Nanobody swaps against the antibiotic biosynthesis monooxygenase of Sphingomonas: a design review

A single arginine sets the character of this site. It sits on a target helix with its positive charge within reach of the binder, surrounded by mostly greasy neighbors. The target is the antibiotic biosynthesis monooxygenase from Sphingomonas, and the sequence shown may be one domain of it. The binder is a nanobody, a single antibody domain that touches its target mainly through three loops, CDR1, CDR2 and CDR3.

Target sequence: MDGARFLRIGGRFMPRHRGGQVMLIVTGAVIAAPDTVDTIVAEAARHVAQSRTERGCIAHAWHRDPDDPLRIVFLERWTDMAALRTHFAHPGSARFMTTMRGHAQAIEPIEIFEAMPVAP
Starting nanobody: QVQLQESGGGLVQAGGSLRLSCAASGGTAVIFHMAWFRQAPGKAREFAAGIGVFSGSTDYEDSVKGRFTISRDNAKNTMYLQMNSLKPEDTAVYYCAADTGGRGTVGRKPSDYDYWGKGTQVTVSS

Co-folded model of the target and the binder:
């Protein structure tokens, strides 16, 4: 267990997660069409904002892929699987997925990884 | 890539029971829903039962409701279909299907599922 109490992330100080160096990283992406990208981005923003309020959500973000402006990428960090299962069961997650299926040309599979910080 | 392997099919007399299993392995994609579809000779592949991996919600085609029970063992990454009070019209190849693209609810159409097993034959004799 390192002795640091805080990390600097994106210009903010974040407390280190005590007792659980293992966390979960979630990746995903959707491929929009030119006429649906605004709808997809609006729902992505709403979903991310809701996700950030959930217990165990360390980080949740969406981004446009700079090499493909129709590809919307998601990156998430969660404390444990119980938190992530609650998130996947949340009605807001169901709304998000329904919107993506109705508007995206393709949905890349969501993947979950166990991860630990490593020292450089 | 996700691989699905069905087992537990066979020949059974009307009124009997069978338990089908579908083990999921391979790939890193998250499975959000799993389902059993069935296909009788000369017919389209039809939804029988489905389960939300995280929500635990279940859905059943009307003709099997009350007789079939879908369940899942998360530790074994395996879905089950307990089929009781079997009838000759339940005779079909039963397919396991998985949704990795994410849905809000259990889907009833084959196009709602990304991965499929090869099927297991269930034959109910009168």
């Amino acid at each position: 267990m390192d002795g640091a109490r805080f990390l600097r992330i994106g210009g903010r100080f974040m407390p280190r997660h005590r007792g659980g160096q293992v966390m979960l990283i979630v990746t995903g992406a959707v491929i929009a069409a030119p006429d649906t990208v605004d709808t997809i981005v609006a729902e992505a923003a709403r979903h991310v904002a809701q996700s950030r309020t959930e217990r165990g959500c360390i980080a949740h973000a969406w981004h446009r892929d700079p090499d493909d402006p129709l590809r919307i990428v998601f990156l998430e960090r969660w404390t444990d699987m119980a938190a992530l299962r609650t998130h996947f069961a949340h009605p807001g997650s169901a709304r998000f997925m329904t919107t993506m299926r109705g508007h995206a040309q393709a949905i890349e599979p969501i993947e979950i990884f166990e991860a630990m910080p490593v020292a450089p | 890539q996700v691989q699905l392997q069905e087992s537990g099919g066979g020949l059974v007399q009307a009124g009997g029971s069978l338990r089908l299993s579908c083990a999921a392995s391979g790939g890193t994609a998250v499975i959000f829903h799993m389902a059993w579809f069935r296909q009788a000779p000369g017919k389209a592949r039809e939804f029988a039962a489905g389960i939300g991996v995280f929500s635990g919600s279940t859905d059943y085609e009307d003709s099997v409701k009350g007789r079939f029970t879908i369940s899942r063992d998360n530790a074994k990454n395996t879905m089950y279909l307990q089929m009781n009070s079997l009838k000759p019209e339940d005779t079909a190849v039963y397919y396991c299907a998985a949704d990795t693209g994410g849905r809000g609810t259990v889907g009833r159409k084959p196009s709602d599922y990304d991965y499929w097993g090869k099927g297991t034959q269930v034959t109910v004799s009168s």

Residue numbers simply count along each chain as shown, not by an antibody scheme. Every structure and every binding effect described here is computed; none has been measured.

The arginine is the target's Arg101. The same helical face offers Arg85, Phe88, Ala89, Ala94, Met97 and Thr98. Beside it, a loop and strands supply Ile107, Pro109, Ile110, Glu111 and Ile112. In the starting model, the binder's CDR1 lies along the loop and strand residues, Phe54 of CDR2 covers Arg85 and Phe88, and CDR3 reaches Arg101. Each mutant below is compared with the reference, meaning the best design so far, and its swaps are kept only if it does better.

1. The first mutant carries A29M. Ala29 is in CDR1, where its small side chain grazes the target's Pro109, Ile110 and Glu111. Per the model, A29M probably leaves recognition of the target about as it was, so the reference stays unchanged. Met29 now rests against Pro109, and neighboring Thr28 picks up contacts with Ile112 and Phe113. The extra greasy surface probably adds too little at this edge to matter.

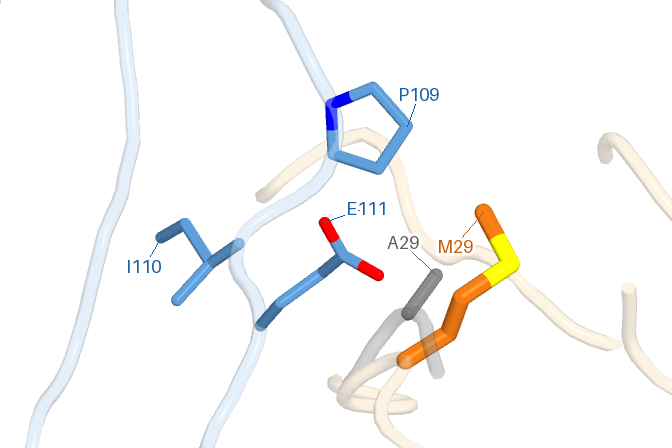
Close-up of A29M, with the old side chain in gray, the new one in orange and the target's Pro109, Ile110 and Glu111 in blue. These views use one predicted model apiece and draw its polar contacts as dashes; only those that persist from model to model count as bonds in the text.

2. This mutant combines F32V in CDR1 with G102I and G104L in CDR3. Phe32 lies against the target's Phe88 and Ile110, the backbone of Gly102 hydrogen-bonds to Arg101, and Gly104 brushes Ala94, Met97 and Thr98. Introducing the three swaps together is predicted to lower binding to the target, and none is kept. The modelled complex is too uncertain for new contacts to be read. Two bulky side chains in place of glycines may crowd the loop, but the three effects cannot be separated.

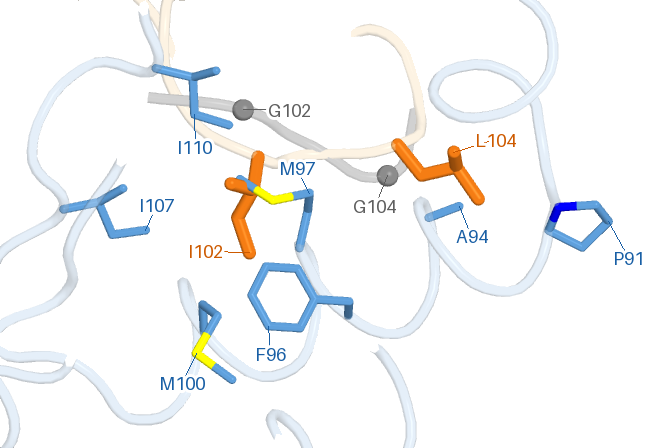
Close-up of G102I and G104L, laid onto the earlier design's pose, near the target's Pro91, Ala94, Phe96, Met97, Met100, Ile107 and Ile110.

3. Here the swap is R103L, in CDR3. Arg103 lies against the target's Arg101, which places two positive charges close together. Scoring R103L suggests far better binding to the target, and the mutant becomes the reference. Leu103 still lies against Arg101, now without a charge of its own. The likely reason is relief from the repulsion between like charges.

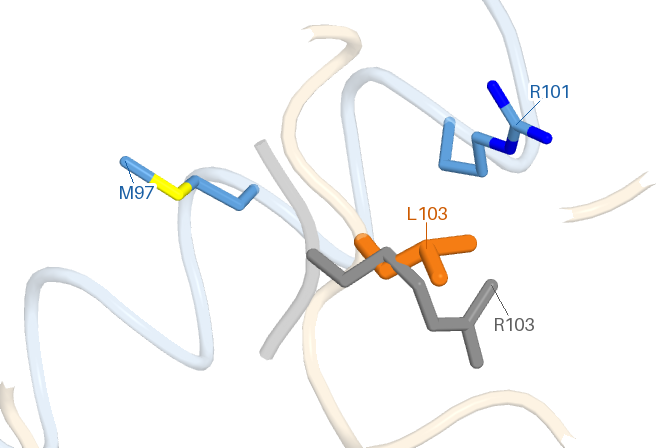
Close-up of R103L near the target's Met97 and Arg101.

4. The swap is F32W, in CDR1. In the current reference Phe32 touches the target's Phe88, Met97 and Ile110. The modelled effect of F32W on binding is unfavorable, and Phe32 stays. Trp32 reaches the same three residues, so the contacts do not explain the drop. The larger ring system may simply fit less comfortably in the space that phenylalanine fills.

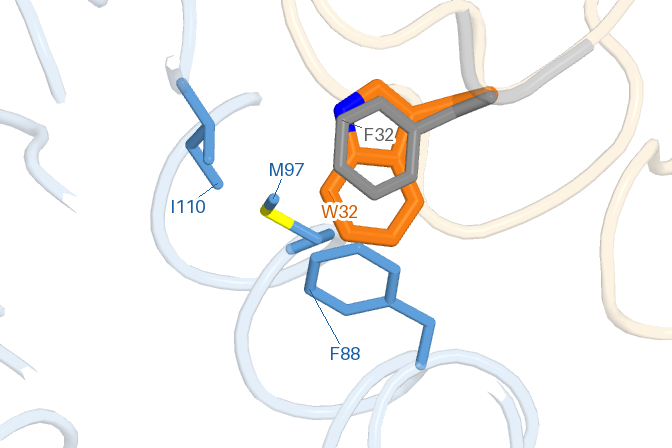
Close-up of F32W near the target's Phe88, Met97 and Ile110.

5. D112S falls late in CDR3, where Asp112 skims the target's Arg101. The D112S mutation compromises predicted affinity for the target, and the reference keeps its aspartate. Ser112 makes no lasting contact with the target. Serine has no negative charge to offer the arginine, which is the probable cost.

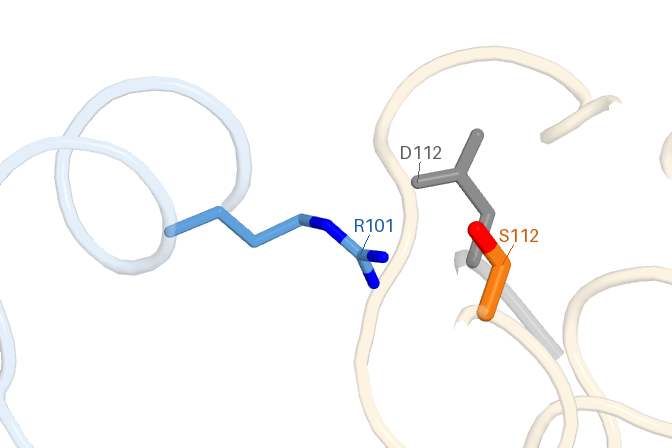
Close-up of D112S near the target's Arg101.

6. Three swaps come together: I31P in CDR1, and T100R and G101L in CDR3. Ile31 has no stable contact with the target, Thr100 only grazes Pro109, and Gly101 only grazes Arg101 and Ile107. The short version for I31P, T100R and G101L: likely much worse binding, and all three are dropped. The predicted complex is not settled enough to show new contacts. A new arginine near Arg101 could be repelled by it, but a rigid proline and a bulkier residue 101 arrive at the same time, so no single swap can be blamed.

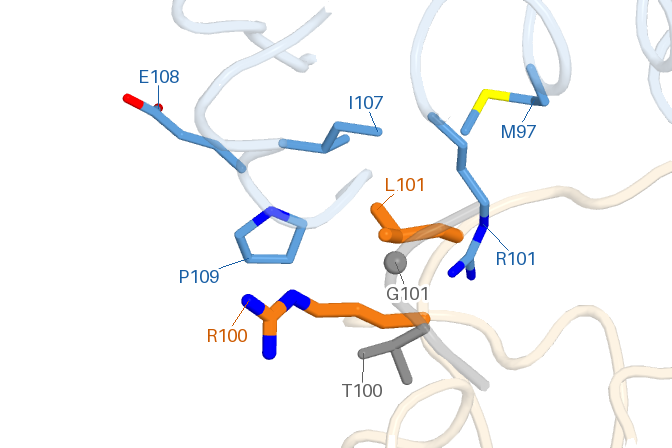
Close-up of T100R and G101L near the target's Met97, Arg101, Ile107, Glu108 and Pro109.

7. The swap is V30Y, in CDR1. Val30 pairs backbone to backbone with the target's Ile110, and its side chain nestles against Ile110 and Ile112. Per the model, V30Y probably impairs recognition of the target severely, and the reference keeps valine. No trustworthy placement of Tyr30 emerges. Tyrosine is much larger than valine, so it may not fit where the two backbones run this close.

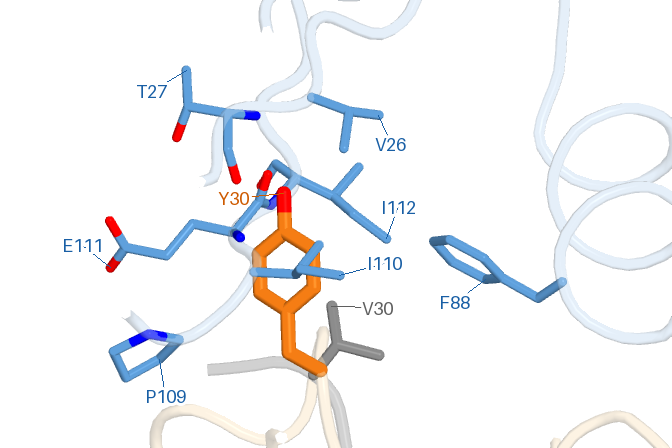
Close-up of V30Y, laid onto the earlier design's pose, near the target's Val26, Thr27, Phe88, Pro109, Ile110, Glu111 and Ile112.

8. This mutant has G102K, in CDR3. Gly102 does little more than brush the target's Met97 in the current reference. Introducing G102K is expected to leave binding to the target about the same, so the swap is not adopted. Lys102 grazes Met97, Arg101 and Ile107 without settling on any of them. Such light contact, before and after, fits the small effect.

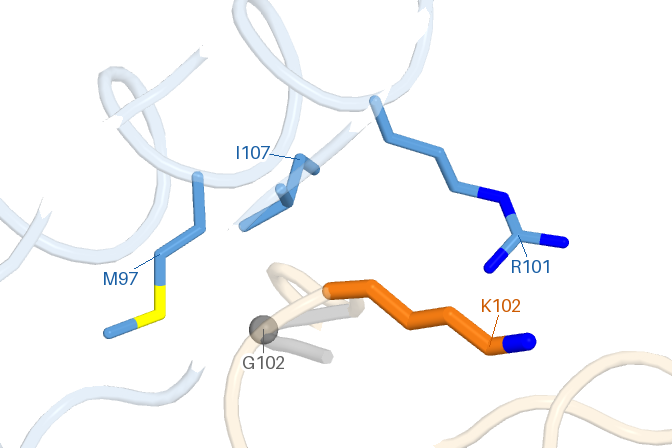
Close-up of G102K near the target's Met97, Arg101 and Ile107.

9. S55T changes a CDR2 residue that sits over the target's helix. Ser55 only skims Ala89. Scoring S55T suggests better binding to the target, and the mutant becomes the reference. Thr55 now rests firmly against Ala89. Threonine's additional methyl group probably supplies the greasy contact that serine lacks.

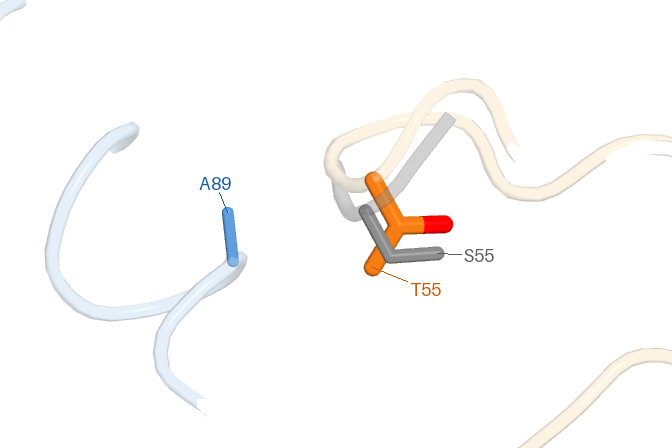
Close-up of S55T near the target's Ala89.

10. F32W is tried again, this time with Leu103 and Thr55 both in the reference. Phe32 still touches the target's Phe88, Met97 and Ile110. The modelled effect of F32W is again unfavorable, and Phe32 stays. Trp32 covers the same three residues as before. As the contacts match, they give no explanation; a poor fit for the larger side chain remains a possibility.

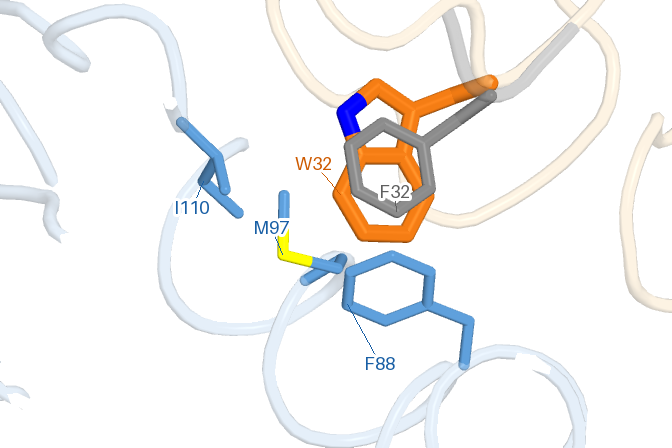
Close-up of F32W in the updated reference, near the target's Phe88, Met97 and Ile110.

11. The swaps are A29P in CDR1 with G101A and L103N in CDR3. Ala29 lies against the target's Pro109, Gly101 grazes Arg101 and Ile107, and Leu103 lies against Arg101. The A29P, G101A and L103N mutations together compromise predicted affinity for the target, and none is carried forward. Pro29 and Ala101 repeat the contacts of the residues they replace. Asn103 hydrogen-bonds to Arg101, and its backbone bonds to Thr98. Those polar contacts may not repay the loss of leucine's greasy surface, though the mutant does not isolate that swap.

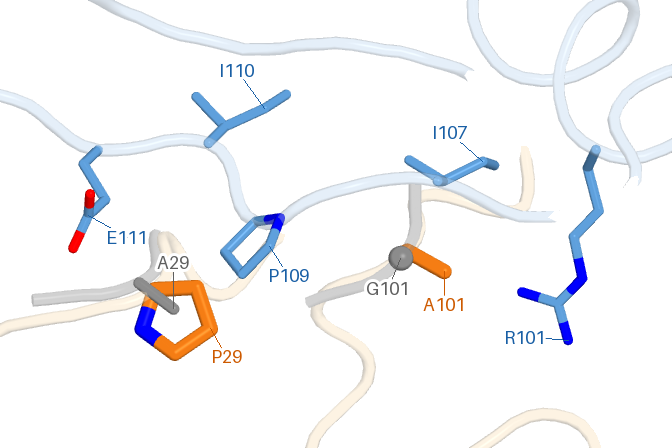
Close-up of A29P and G101A near the target's Arg101, Ile107, Pro109, Ile110 and Glu111.

12. F32W returns, now joined by G52Y in CDR2 and G101L in CDR3. Phe32 touches the target's Phe88, Met97 and Ile110, Gly52 has no stable contact, and Gly101 only skims Arg101 and Ile107. The short version for F32W, G52Y and G101L: likely better binding, and all three enter the reference. Trp32 keeps its three neighbors. The side chain of Tyr52 hydrogen-bonds to the backbone of Phe88 and lies against Met97, while Leu101 covers Ile107 and Pro109. Elsewhere, Asp99 gains a salt bridge with Arg101 as Asp112 loses one. Since F32W alone does worse in this same reference, the gain must depend on at least one of its partners, perhaps through the added contact surface.

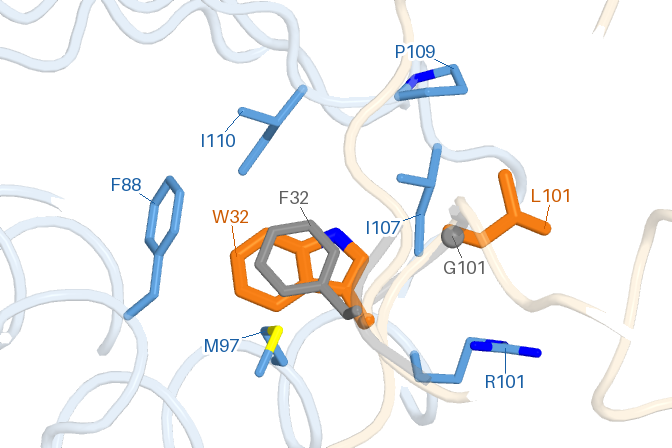
Close-up of F32W and G101L near the target's Phe88, Met97, Arg101, Ile107, Pro109 and Ile110.

13. Three CDR3 swaps are combined: D99E, T100N and G104T. Asp99 forms a salt bridge with the target's Arg101, Thr100 lies against Pro109, and the backbone of Gly104 hydrogen-bonds to Thr98. Per the model, D99E, T100N and G104T together probably impair recognition of the target badly, and the reference is unchanged. Glu99 has no lasting contact, Asn100 only grazes Pro109, and Thr104 lies against Thr98. Leu101 also loses Ile107 and Pro109. Losing the charge pairing with Arg101 is a plausible cause, but the swaps are not separated. Glutamate has the same charge as aspartate, so its longer side chain may not suit this spot.

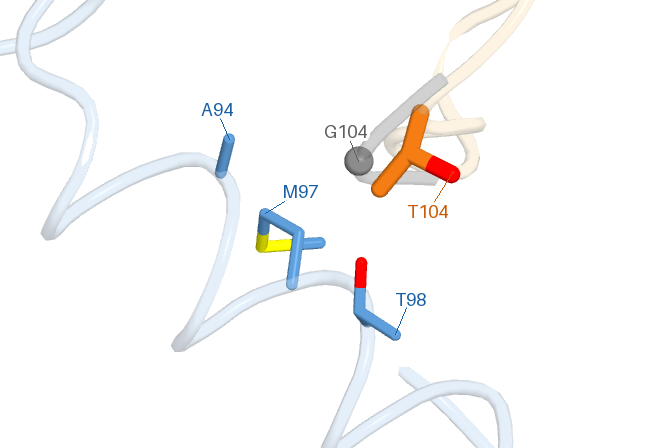
Close-up of G104T near the target's Ala94, Met97 and Thr98.

14. F54L is a CDR2 swap. Phe54 spreads over the target's Arg85, Phe88 and Ala89. Introducing F54L is predicted to lower binding to the target, and phenylalanine stays. Leu54 meets the same three residues and adds a backbone hydrogen bond to Arg85. Around it, however, Val30 loses Phe88, Trp32 loses Met97 and Thr55 loses Ala89. Leucine is smaller and not aromatic, so it may support this greasy patch less well.

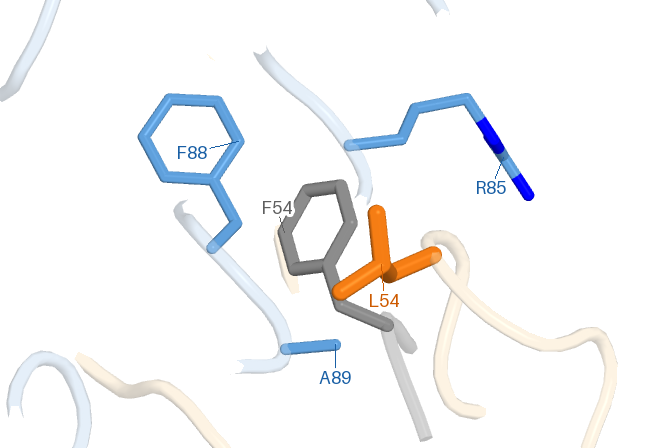
Close-up of F54L near the target's Arg85, Phe88 and Ala89.

15. The swap is H33G, in CDR1. His33 has no stable contact with the target. Scoring H33G suggests better binding to the target, and the mutant becomes the reference. Gly33 makes no contact either. In CDR3, the backbone of Leu103 gains a hydrogen bond to Thr98, while Gly104 loses its own to the same residue and Thr100 leaves Pro109. These mixed changes do not explain the gain.

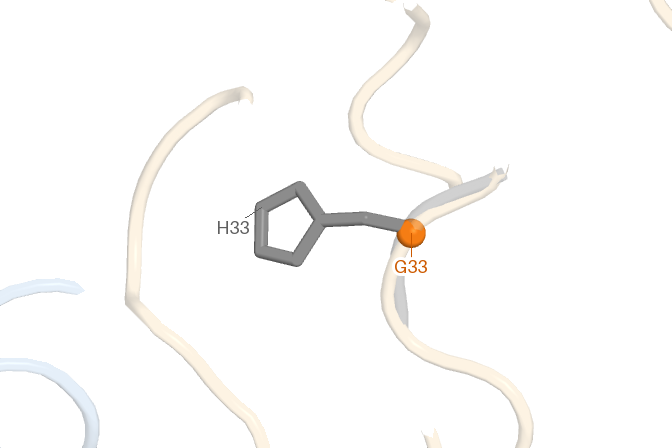
Close-up of H33G; no target residue is close enough to be drawn.

16. L103Y tests the CDR3 position that began as arginine. Leu103 lies against the target's Arg101, and its backbone hydrogen-bonds to Thr98. The modelled effect of L103Y on binding is strongly unfavorable, and leucine stays. Tyr103 keeps both contacts, but neighboring Leu101 loses its hold on Arg101. Tyrosine's greater bulk may disturb the surrounding loop.

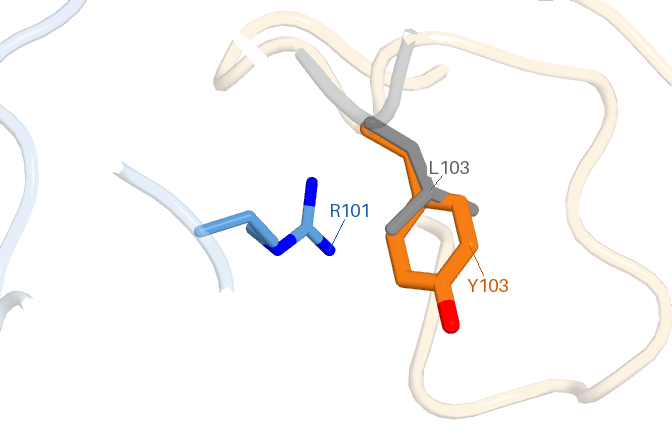
Close-up of L103Y near the target's Arg101.

17. D99M is made alone, in CDR3. Asp99 forms a salt bridge with the target's Arg101. The D99M mutation severely compromises predicted affinity for the target, and aspartate stays. Met99 has no lasting contact. Leu103 gains Met97, but Trp32 loses Ile110, Leu101 loses Pro109, and the backbone bond from Gly102 to Arg101 disappears. The likely reason is that uncharged methionine leaves the arginine without its partner.

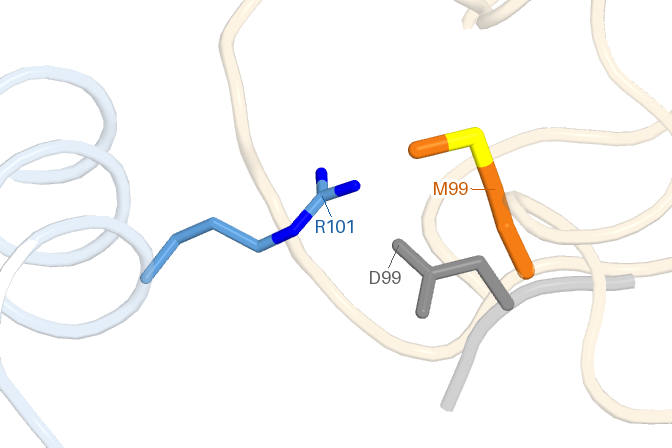
Close-up of D99M near the target's Arg101.

18. This mutant combines T28P in CDR1, Y52I in CDR2 and Y113S at the end of CDR3. Thr28 hydrogen-bonds to the target's Glu111, while Tyr52 now only grazes Met97 and Tyr113 only grazes Arg101. The short version for T28P, Y52I and Y113S: likely far worse binding, and none is kept. Pro28 lies against Glu111 and Phe113 and pairs through its backbone with Ile112, but Ile52 and Ser113 make no stable contact. The salt bridge from Asp99 to Arg101 also goes, as do Leu101's contacts with Arg101 and Ile107. Loss of that charge pairing may explain much of the drop, but the swap behind it cannot be identified.

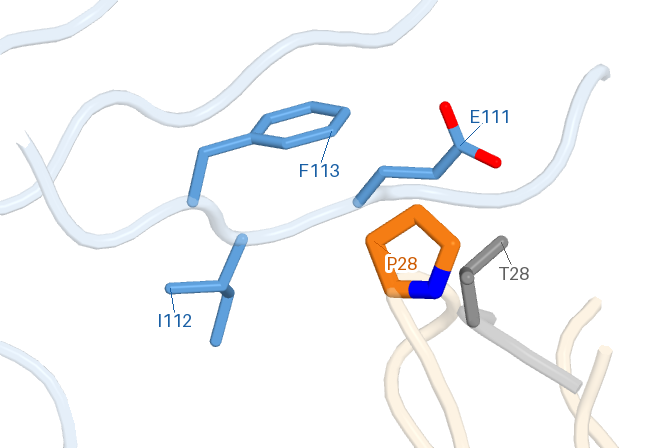
Close-up of T28P near the target's Glu111, Ile112 and Phe113.

The best design overall is the mutant from paragraph 15. It carries F32W, H33G, G52Y, S55T, G101L and R103L, and is predicted to bind far better than the starting nanobody.

Best design: QVQLQESGGGLVQAGGSLRLSCAASGGTAVIWGMAWFRQAPGKAREFAAGIYVFTGSTDYEDSVKGRFTISRDNAKNTMYLQMNSLKPEDTAVYYCAADTLGLGTVGRKPSDYDYWGKGTQVTVSS

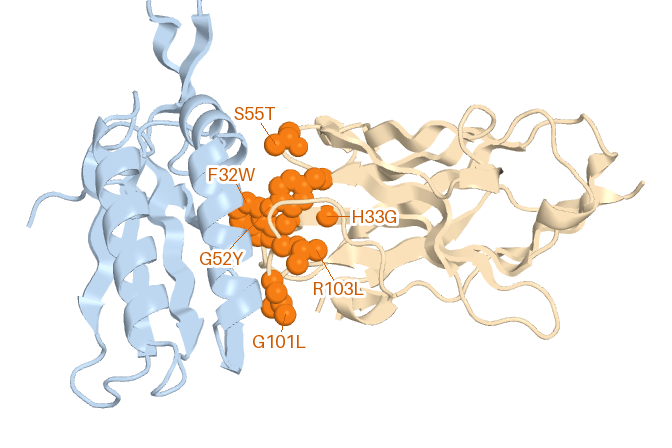
The whole complex, with the target in pale blue, the binder in pale orange and the side chains that differ from the start as orange spheres.

What this target wants from a binder

The predictions favor answering the target's Arg101 with negative charge. Asp99 matters most: methionine there is costly by itself, and glutamate appears only in a combination that fails. Asp112 helps too, since serine alone does worse. Position 103, also beside Arg101, favors leucine. Arginine brings a like charge and tyrosine does far worse, while asparagine fails only in company.

Along the greasy surface, the predictions favor a compact valine at 30, phenylalanine over leucine at 54, and threonine over serine at 55. Position 32 calls for more care. Tryptophan does worse alone in two references, yet belongs to the best design alongside Tyr52 and Leu101. Those two are best treated as part of that set, because neither is tested alone and Leu101 also appears in a failed combination.

Thr28 is worth keeping for its hydrogen bond to Glu111, though proline there is tested only with other swaps. Gly104 also looks safest unchanged, as both larger replacements sit in failed combinations. Positions 29 and 102 look more tolerant, with methionine and lysine respectively making little difference. Glycine at 33 is favored for reasons the contacts do not show.

What to avoid, then, is positive charge at 103, loss of the acidic residues facing Arg101, and bulk at 30. Extra contacts alone are a poor guide: several mutants keep or gain them and are still predicted to bind less well.